Target, a MoaD/ThiS family protein from Eubacteriaceae: MICVKYKGELRNITGAEVENIECRNMKELLLLLRKKYGRKALKAMQRCHIVVNGKRADSNFKFKDRDEVVFIPVCCGG

Starting antibody Fv, with heavy (HC) and light (LC) chains each numbered sequentially: VH: DVHLQESGPGLVKPSQSLSLTCYVTGYSITSGLELTWIRQFPGNKLEWMGYIDFKGDIDYNPSLKNRISITRDTSKNQFFLKLNSVTAEDTASYYCAAGLVEDDGLIGYWGQGTTLTVSS VL: QIVLTQSPAIMSASPGEKVTLTCSASSTVNEFFFYWYQQKPGSSPKLWIYSASTLASGVPARFSGSGSGTSYSLTISSLEAEDGASYFCHQEYLDDFTFGGGTKLEIK

Structure prediction before any mutation:
């Protein structure tokens, strides 16, 4: 179980600030969010840094229970 | 299993519009398919033209934005491409394609393609 | 617009050889949304590798993908005759979905 935090455009698309999601790794998370929220979410995620527990993560990142994932907009807002 | 099949006129005159239909079977186009038009020019270059996703959200290649239209008919499980003001440079094989997110493929299912020739 | 460059356009190799195909991007692309397609003559393209390094279903284990930023590669550890095809890289960024020009891999 991980905690996903949405900011800016993703918050509007998801209708949430925080969502708890059961998934094992970053690739699975991105696919789950695309499936749930569509390509608008995909495009918004492409405008974000993905940060896990305060550190930037890559596509091979494997989650541990209670990891905090934050999508941080990369332009003008940050 | 998702199956896609293109249908179109084969030949279009310059300055006219081309119109293509994609017939989708095996899944509802509102149930997690991301639907895409892609063309392949002579010489094998591929160009993404635009998509319509399962929520009905549409986006276009900026180079085509002022002359392209993608639409769908959910009751018929079909989606469509219209390209206005065609020239010989629009001669290509046109593919409809789909991504089913549950298969980890974004554009994993392709039609067989249909060739459109723009000629006087 | 991000330009993906694949060079050379045609490459020849023999069965059993290690083959590496490259794709260069004109600016940084996100590896999560970077793909490879295989296309054989007379057929439509097939998704081969997604998210830079993950093999699509049914792709033989001799294939691998790697890269980040502006430099990506597809490697075949020991070439087989059935691997002769054109390979295209692809990236998705906002409204800028582009393909490389392809590399045709010919079996000697």
């Amino acid at each position: 179980m991980i905690c996903v935090k949405y900011k800016g455009e993703l918050r509007n698309i998801t209708g949430a600030e925080v969502e708890n999601i059961e998934c094992r790794n970053m690739k699975e998370l991105l696919l789950l969010l695309r499936k749930k929220y569509g390509r608008k979410a995909l495009k918004a995620m492409q405008r974000c840094h993905i940060v896990v527990n305060g550190k930037r993560a890559d596509s091979n990142f494997k989650f541990k229970d209670r990891d905090e994932v934050v999508f941080i907009p990369v332009c003008c807002g940050g | 299993d998702v199956h896609l099949q293109e249908s179109g006129p084969g030949l279009v005159k310059p300055s006219q519009s081309l119109s293509l239909t994609c017939y989708v079977t095996g899944y509802s186009i509102t149930s997690g398919l991301e639907l895409t038009w892609i063309r392949q020019f002579p010489g094998n270059k591929l160009e993404w033209m635009g998509y319509i996703d399962f929520k009905g959200d549409i986006d276009y290649n900026p180079s085509l934005k002022n002359r392209i239209s993608i639409t769908r008919d959910t009751s018929k499980n079909q989606f469509f491409l219209k390209l206005n003001s065609v020239t010989a440079e629009d001669t290509a094989s046109y593919y409809c394609a789909a991504g089913l997110v549950e298969d980890d493929g974004l554009i994993g299912y392709w039609g067989q393609g249909t060739t459109l020739t723009v000629s006087s | 617009q991000i330009v993906l460059t694949q060079s050379p356009a045609i490459m020849s190799a023999s069965p059993g050889e290690k083959v590496t195909l490259t794709c260069s991007a004109s600016s940084t692309v996100n590896e999560f949304f970077f793909y490879w397609y295989q296309q054989k003559p007379g057929s439509s393209p097939k998704l081969w590798i997604y998210s830079a390094s993950t093999l699509a279903s049914g792709v033989p284990a001799r294939f691998s993908g790697s890269g980040s930023g502006t430099s990506y590669s597809l490697t075949i550890s020991s070439l087989e005759a059935e691997d002769g095809a054109s390979y295209f890289c692809h990236q998705e960024y906002l409204d800028d979905f582009t393909f490389g020009g392809g590399t045709k891999l010919e079996i000697k």

All structures and binding effects described here were computed, and none was measured.

## Candidate 1

The edit p.Asp53Asn in HC CDR-H2 gave a predicted loss against the starting design. The aspartate had hydrogen-bonded to the backbone of target Arg39, and with asparagine the complex could not be modelled reliably. Because the two side chains are similar in shape, the negative charge may have mattered beside this basic stretch of the target.

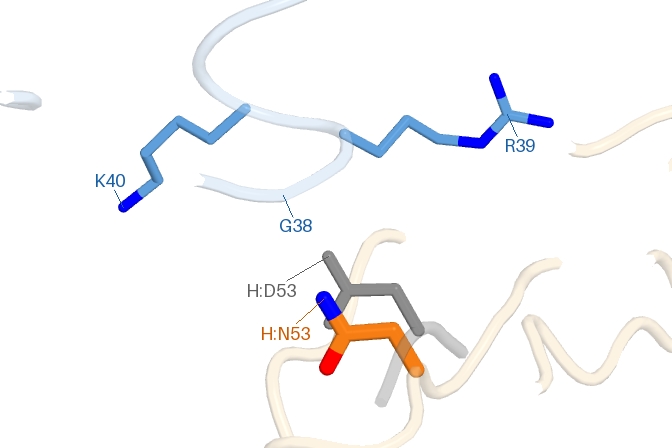
HC p.Asp53Asn near target Gly38, Arg39 and Lys40, with the old side chain gray, the new one orange and target residues blue. Here and below, any dashes link polar atoms that lie close in one sampled model; some don't hold up in repeat predictions, and the text doesn't count them.

## Candidate 2

With LC p.Phe32His (CDR-L1) and p.Phe97Tyr (CDR-L3), predicted affinity was lower. LC Phe32 had rested against target Leu30 and Ser59, and LC Phe97 against target Arg39. Both edits added polarity at packing positions, but no dependable binding arrangement emerged to show which was responsible.

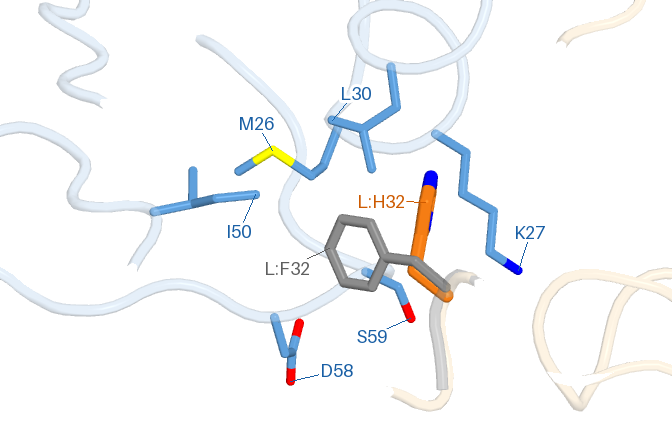
LC p.Phe32His, overlaid on the earlier design's pose, near target Lys27, Leu30 and Ser59.

## Candidate 3

LC p.Phe33Leu in CDR-L1 left predicted affinity about unchanged. The ring had packed against target Leu42 and Gln46, whereas leucine only grazed target Arg34 and Gln46, and LC Phe32 slipped off target Leu30. The ring therefore seemed dispensable, but the starting sequence remained the working design.

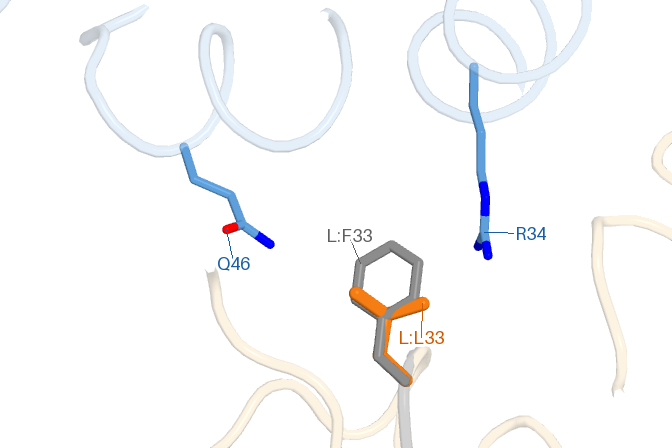
LC p.Phe33Leu near target Arg34 and Gln46, with the old binder overlaid on the new pose.

## Candidate 4

HC p.Asp103Gly (CDR-H3) together with LC p.Phe32Leu brought a large predicted gain and became the working design. LC Leu32 kept the contacts with target Leu30 and Ser59 and added Lys27, while LC Glu31 also reached target Ser59. HC position 103 made no stable contact in either form, but neighbouring HC Asp104 left target Leu31 for a salt bridge with Arg24, close to the like-charged Glu28. A better leucine fit or a more flexible loop could each have contributed.

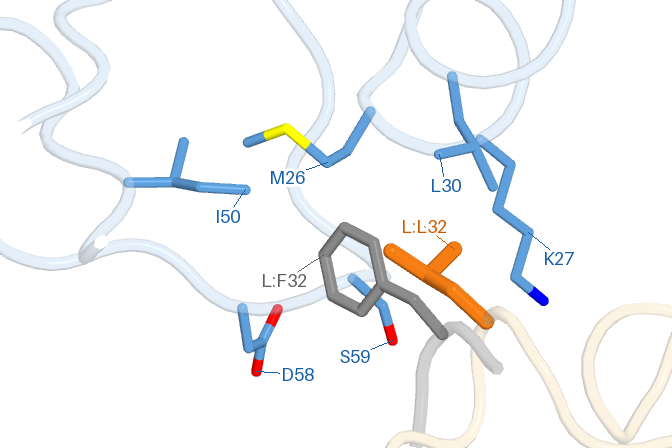
LC p.Phe32Leu among target residues including Lys27, Leu30 and Ser59.

## Candidate 5

Combining HC p.Asp57Tyr, p.Asp59Tyr and p.Val101Gln with LC p.Glu92Phe proved far inferior by the score, and no reliable pose was found. The edits removed three salt bridges: HC Asp57 to target Lys40, HC Asp59 to target Lys43, and LC Glu92 to target Arg39. They also replaced a valine nestled against target Leu31, Arg34 and Lys35. Stripping acids from opposite a basic helix was a plausible cause, though no edit was isolated.

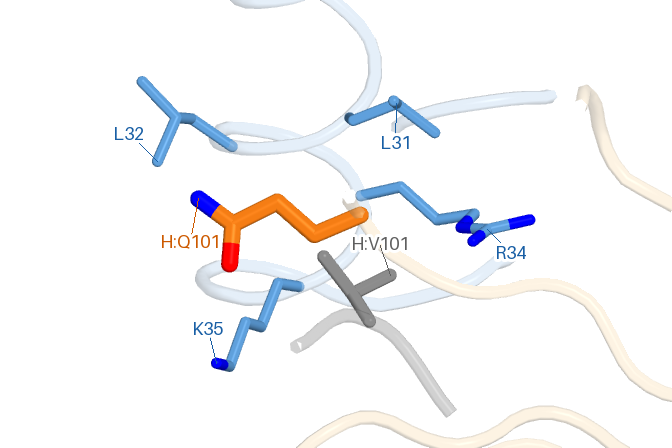
HC p.Val101Gln near target Leu31, Leu32, Arg34 and Lys35.

## Candidate 6

On its own, HC p.Glu34Leu in CDR-H1 caused a large predicted loss. The glutamate had formed salt bridges with both target Arg34 and Arg39, while leucine made no lasting contact. The bridge from HC Asp104 to target Arg24 also disappeared, and a new one from HC Glu102 to target Lys35 did not compensate. An acid shared between two arginines appeared central to this interface.

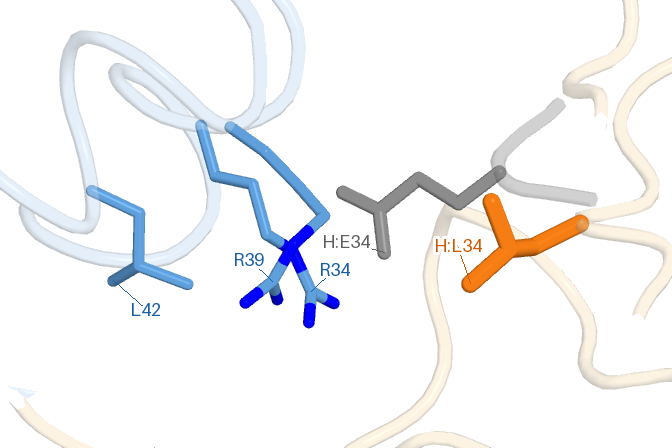
HC p.Glu34Leu near target Arg34, Arg39 and Leu42.

## Candidate 7

Predicted affinity was higher with HC p.Gly99Leu in CDR-H3, and the edit was carried forward. Glycine had made no persistent contact, and leucine only brushed target Arg34. So light a contact hardly explained the gain; the side chain may instead have filled space or steadied the loop.

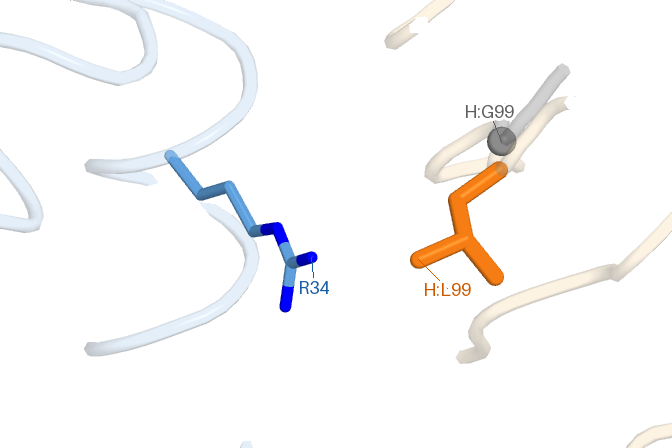
HC p.Gly99Leu beside target Arg34.

## Candidate 8

HC p.Asp104Thr and p.Gly105Thr with LC p.Ser51Asp and p.Phe97Ile were superior by the score, and all four entered the working design. HC Thr104 gave up the salt bridge to target Arg24 but packed against Glu28, plausibly relieving repulsion. LC Asp51, in CDR-L2, kept the packing and backbone hydrogen bond with target Lys27 and brought a complementary charge. HC Thr105 and LC Ile97 lay only lightly against target Leu31 and Arg39, respectively.

Elsewhere, salt bridges formed from HC Asp59 to target Arg39 and from LC Asp95 to target Lys43, and HC Val101 gained a backbone hydrogen bond with target Lys35. The benefit could not be assigned to any one edit.

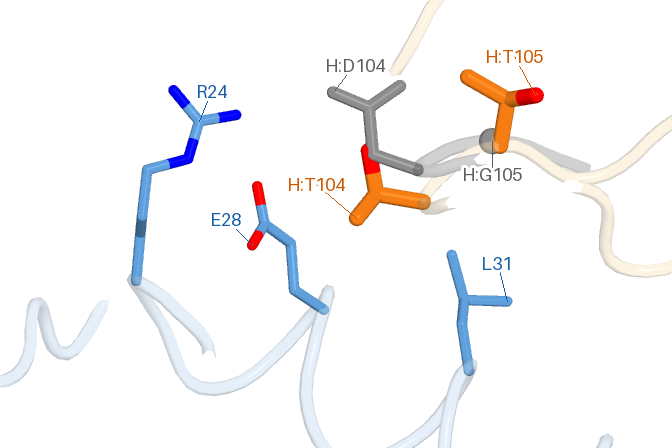
HC p.Asp104Thr and p.Gly105Thr near target Arg24, Glu28 and Leu31.

## Candidate 9

A predicted loss followed LC p.Leu32Ser and p.Asp51Tyr. LC Ser32 no longer reached target Lys27 and only skimmed Leu30 and Ser59. LC Tyr51 packed against target Lys27 and Leu31 but lacked the aspartate's charge and backbone hydrogen bond. Thinner nonpolar packing, the missing acid or both may have outweighed new polar contacts elsewhere.

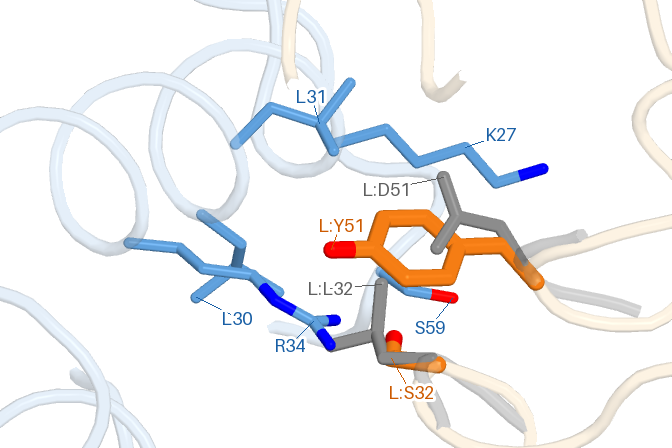
LC p.Asp51Tyr and p.Leu32Ser near target Lys27, Leu30, Leu31 and Ser59.

## Candidate 10

HC p.Phe54Tyr and LC p.Leu94Tyr made little difference to predicted affinity and were not kept. HC Tyr54 stayed against target Gly38 and added hydrogen bonds to the backbone of Lys35 and Lys36. LC Tyr94 reproduced the leucine's contacts with target Lys43, Gln46 and Arg47. Meanwhile LC Glu92 lost its backbone hydrogen bond with target Gln46, and LC Asp95 its bridge to target Lys43, perhaps cancelling any benefit.

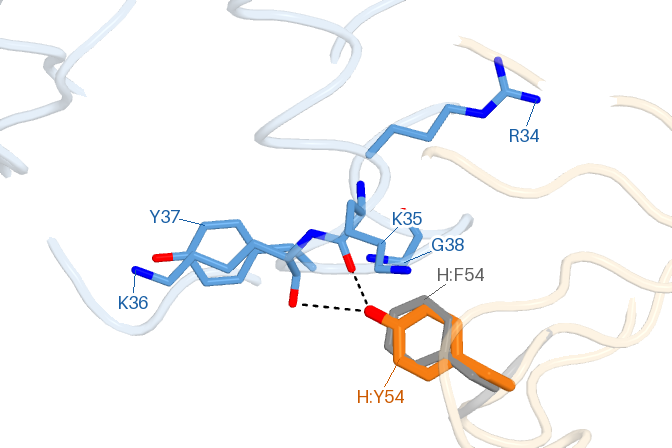
HC p.Phe54Tyr near target Lys35, Lys36, Tyr37 and Gly38.

## Candidate 11

Predicted affinity was lower with HC p.Ser31Val, p.Gly32Phe and p.Leu106Gln plus LC p.Tyr35Phe. HC Phe32 gained packing on target Lys35, but HC Val31 made no stable contact and HC Val101 lost its packing on target Arg34 and Lys35. Polar HC Gln106 hardly met target Leu31, which leucine had covered. Without its hydroxyl, LC position 35 could no longer hydrogen-bond to target Arg34. Any of these losses might have mattered.

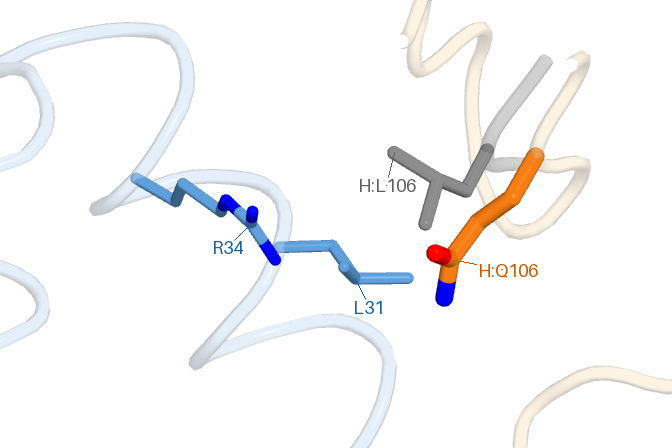
HC p.Leu106Gln near target Leu31 and Arg34.

## Candidate 12

The set of HC p.Tyr51Arg and p.Thr104Glu with LC p.Tyr35Leu and p.Leu94Ile was inferior by the score. HC Arg51 put a positive charge beside target Arg39, and the bridge from HC Asp59 to that residue vanished. HC Glu104 regained the bridge to target Arg24 but sat close to acidic Glu28. LC Leu35 lost the hydrogen bond to target Arg34, whereas LC Ile94 preserved the leucine's contacts. Repulsion and the missing bonds were likely contributors.

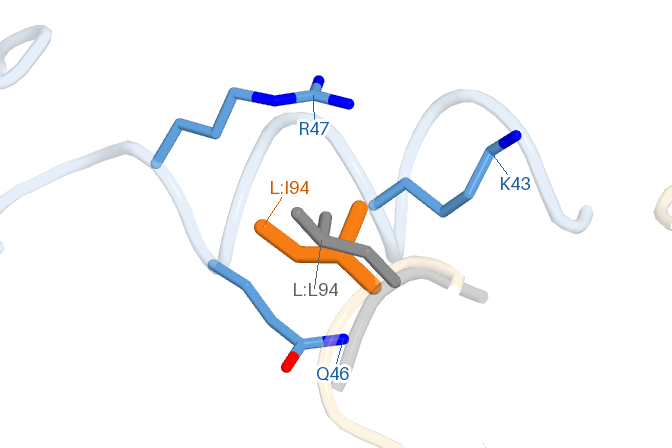
LC p.Leu94Ile near target Lys43, Gln46 and Arg47.

## Candidate 13

HC p.Leu99Gln and p.Leu100Trp, joined by LC p.Phe33Val and p.Asp51Trp, produced a large predicted loss. LC Val33 held target Leu42 and Gln46 but not Leu30. LC Trp51 packed on target Lys27 and Leu31, without the backbone hydrogen bond. HC Gln99 still grazed target Arg34, HC Trp100 lost a faint contact with target Lys35, and HC Asp59 lost its bridge to target Arg39. These changes did not clearly explain so large a drop.

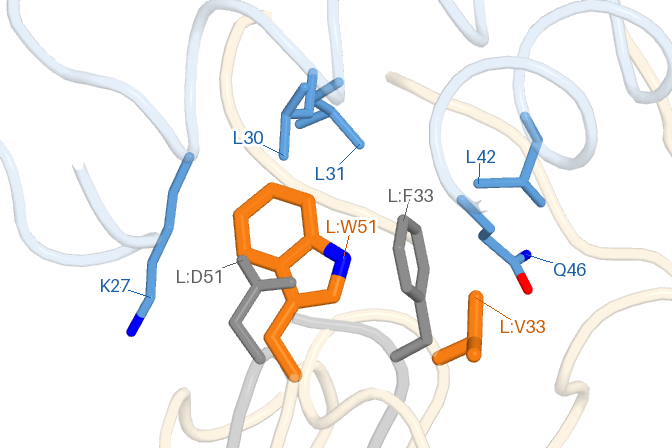
LC p.Phe33Val and p.Asp51Trp near target Lys27, Leu30, Leu31, Leu42 and Gln46.

## Candidate 14

With HC p.Tyr27Asn, p.Tyr51Ile and p.Leu99Gly and LC p.Tyr93Gly, the model was inferior by the score. HC Asn27 lost the tyrosine's hydrogen bond to target Lys35, and LC Gly93 gave up most of the contact with target Gln46. HC Gly99 undid an earlier favorable edit. Although HC Ile51 still packed on target Arg39, HC Glu34 lost its salt bridge there, which may have added to the cost.

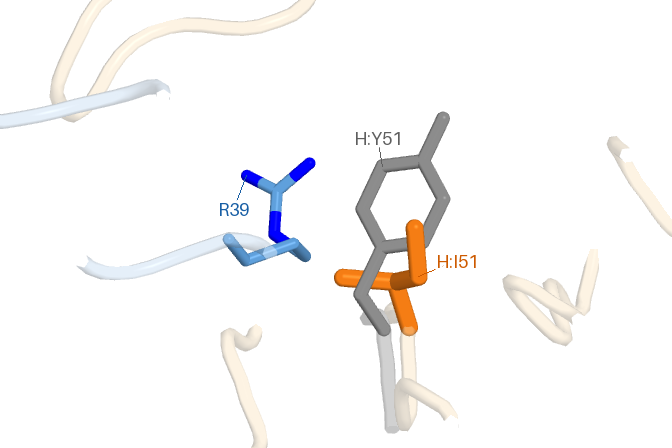
HC p.Tyr51Ile beside target Arg39.

## Candidate 15

Pairing HC p.Ser31Asn with LC p.Phe33Leu gave no clear predicted change, so the working design stood. HC Asn31, like serine, only brushed target Lys35. LC Leu33 kept target Leu42 and Gln46 but released Leu30, and the CDR-L3 contacts with target Gln46 were reshuffled. As in candidate 3, leucine seemed an adequate substitute for the ring.

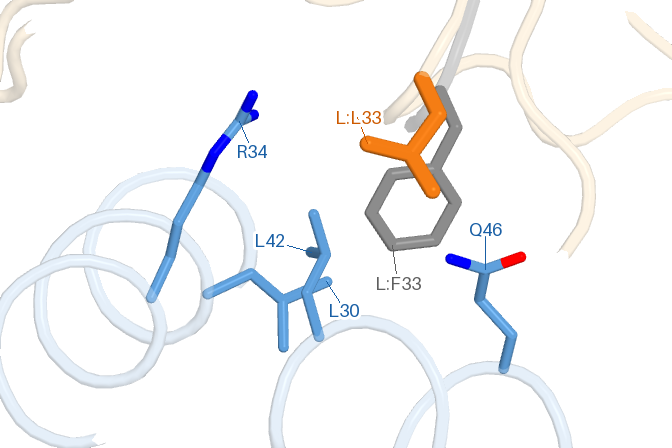
LC p.Phe33Leu near target Leu30, Arg34, Leu42 and Gln46.

## Candidate 16

HC p.Gly32Arg, p.Tyr51Asp and p.Asp53Gln with LC p.Phe33Leu resulted in a predicted loss. HC Asp51 made a salt bridge with target Arg39, but HC Glu34 lost its own, so one acid merely replaced another. HC Gln53 kept the hydrogen bond to the target Arg39 backbone without the charge, and HC Arg32 lay near target Lys35 and Lys36. LC Leu33 packed only on target Gln46. Its earlier neutrality pointed toward the HC edits.

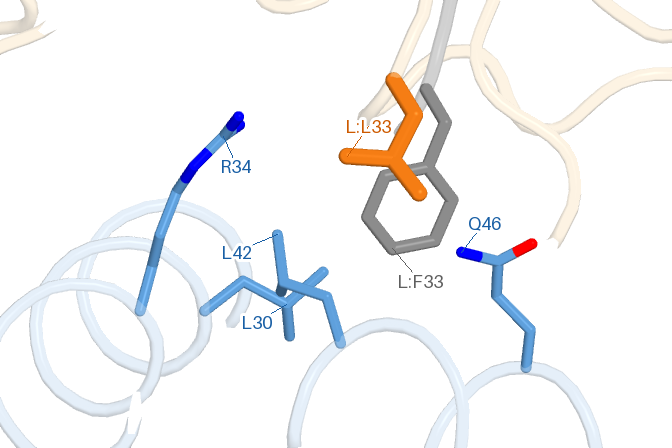
LC p.Phe33Leu with target Leu30, Arg34, Leu42 and Gln46.

## Candidate 17

For HC p.Tyr27Phe with the LC framework edit p.Tyr50Arg, predicted affinity was lower. Removing the hydroxyl at HC position 27 cost the hydrogen bond to target Lys35. LC Arg50, like the tyrosine, scarcely contacted target Leu31, but it added positive charge facing a basic surface. Either could have been responsible.

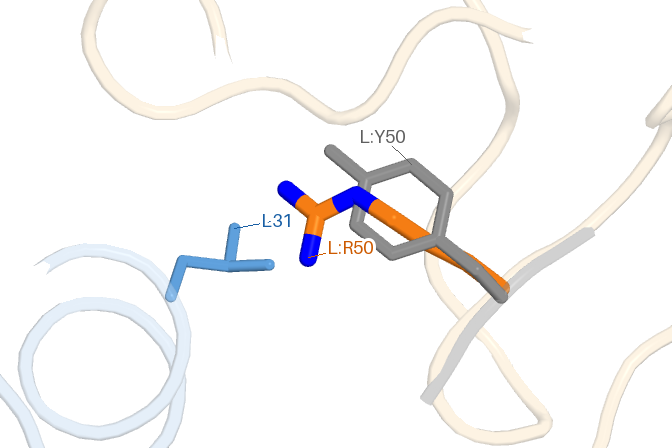
LC p.Tyr50Arg beside target Leu31.

## Candidate 18

HC p.Val101Asp and LC p.Asp51Ser gave a predicted loss. HC Asp101 stayed against target Leu31 and Lys35 but formed no salt bridge, and lost both the packing on Arg34 and the backbone hydrogen bond with Lys35. LC Ser51 kept its packing on target Lys27 but not the hydrogen bond. An acid probably suited the partly nonpolar site of HC Val101 poorly, although the LC edit may have shared the cost.

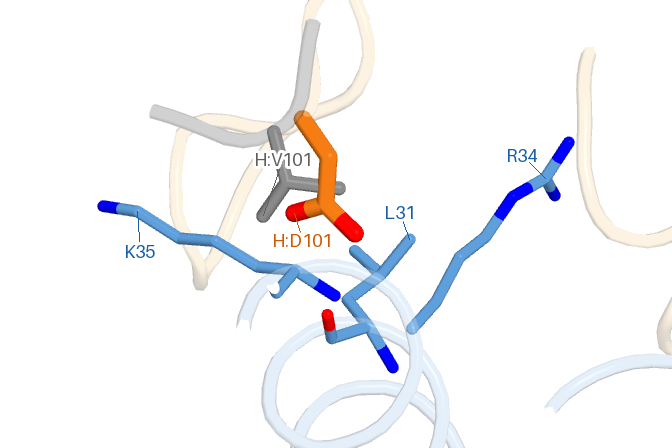
HC p.Val101Asp near target Leu31, Arg34 and Lys35.

## What the predictions favor

Candidate 8 was the best design, with a confidently modelled interface and predicted affinity far higher than at the start. It carried HC p.Gly99Leu, p.Asp103Gly, p.Asp104Thr and p.Gly105Thr, and LC p.Phe32Leu, p.Ser51Asp and p.Phe97Ile.

Final sequence: VH: DVHLQESGPGLVKPSQSLSLTCYVTGYSITSGLELTWIRQFPGNKLEWMGYIDFKGDIDYNPSLKNRISITRDTSKNQFFLKLNSVTAEDTASYYCAALLVEGTTLIGYWGQGTTLTVSS VL: QIVLTQSPAIMSASPGEKVTLTCSASSTVNELFFYWYQQKPGSSPKLWIYDASTLASGVPARFSGSGSGTSYSLTISSLEAEDGASYFCHQEYLDDITFGGGTKLEIK

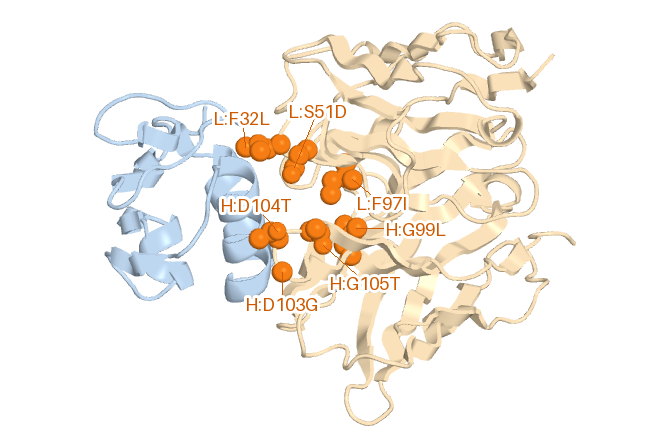
The final complex, with the target pale blue, the binder pale orange and side chains that differ from the start as orange spheres.

The predictions favor well-placed acids against this target's basic helices. Single edits supported HC Glu34, between target Arg34 and Arg39, and HC Asp53, at the target Arg39 backbone. Grouped edits suggested keeping HC Asp57 and Asp59 and LC Glu92 opposite target Arg39, Lys40 and Lys43, and LC Asp51 by target Lys27.

Around target Leu30 and Leu31, the models favor aliphatic side chains at LC 32, HC 101 and HC 106, with neutral threonine at HC 104 beside target Glu28. These preferences also came from grouped edits, as did those for tyrosine hydroxyls at HC 27 and LC 35, reaching target Lys35 and Arg34. Leucine at HC 99 gave a predicted gain by itself, and LC 33 accepted phenylalanine or leucine.

The predictions argue against removing the interface acids, adding arginine near the target's positive charges, or making the aliphatic packing positions polar.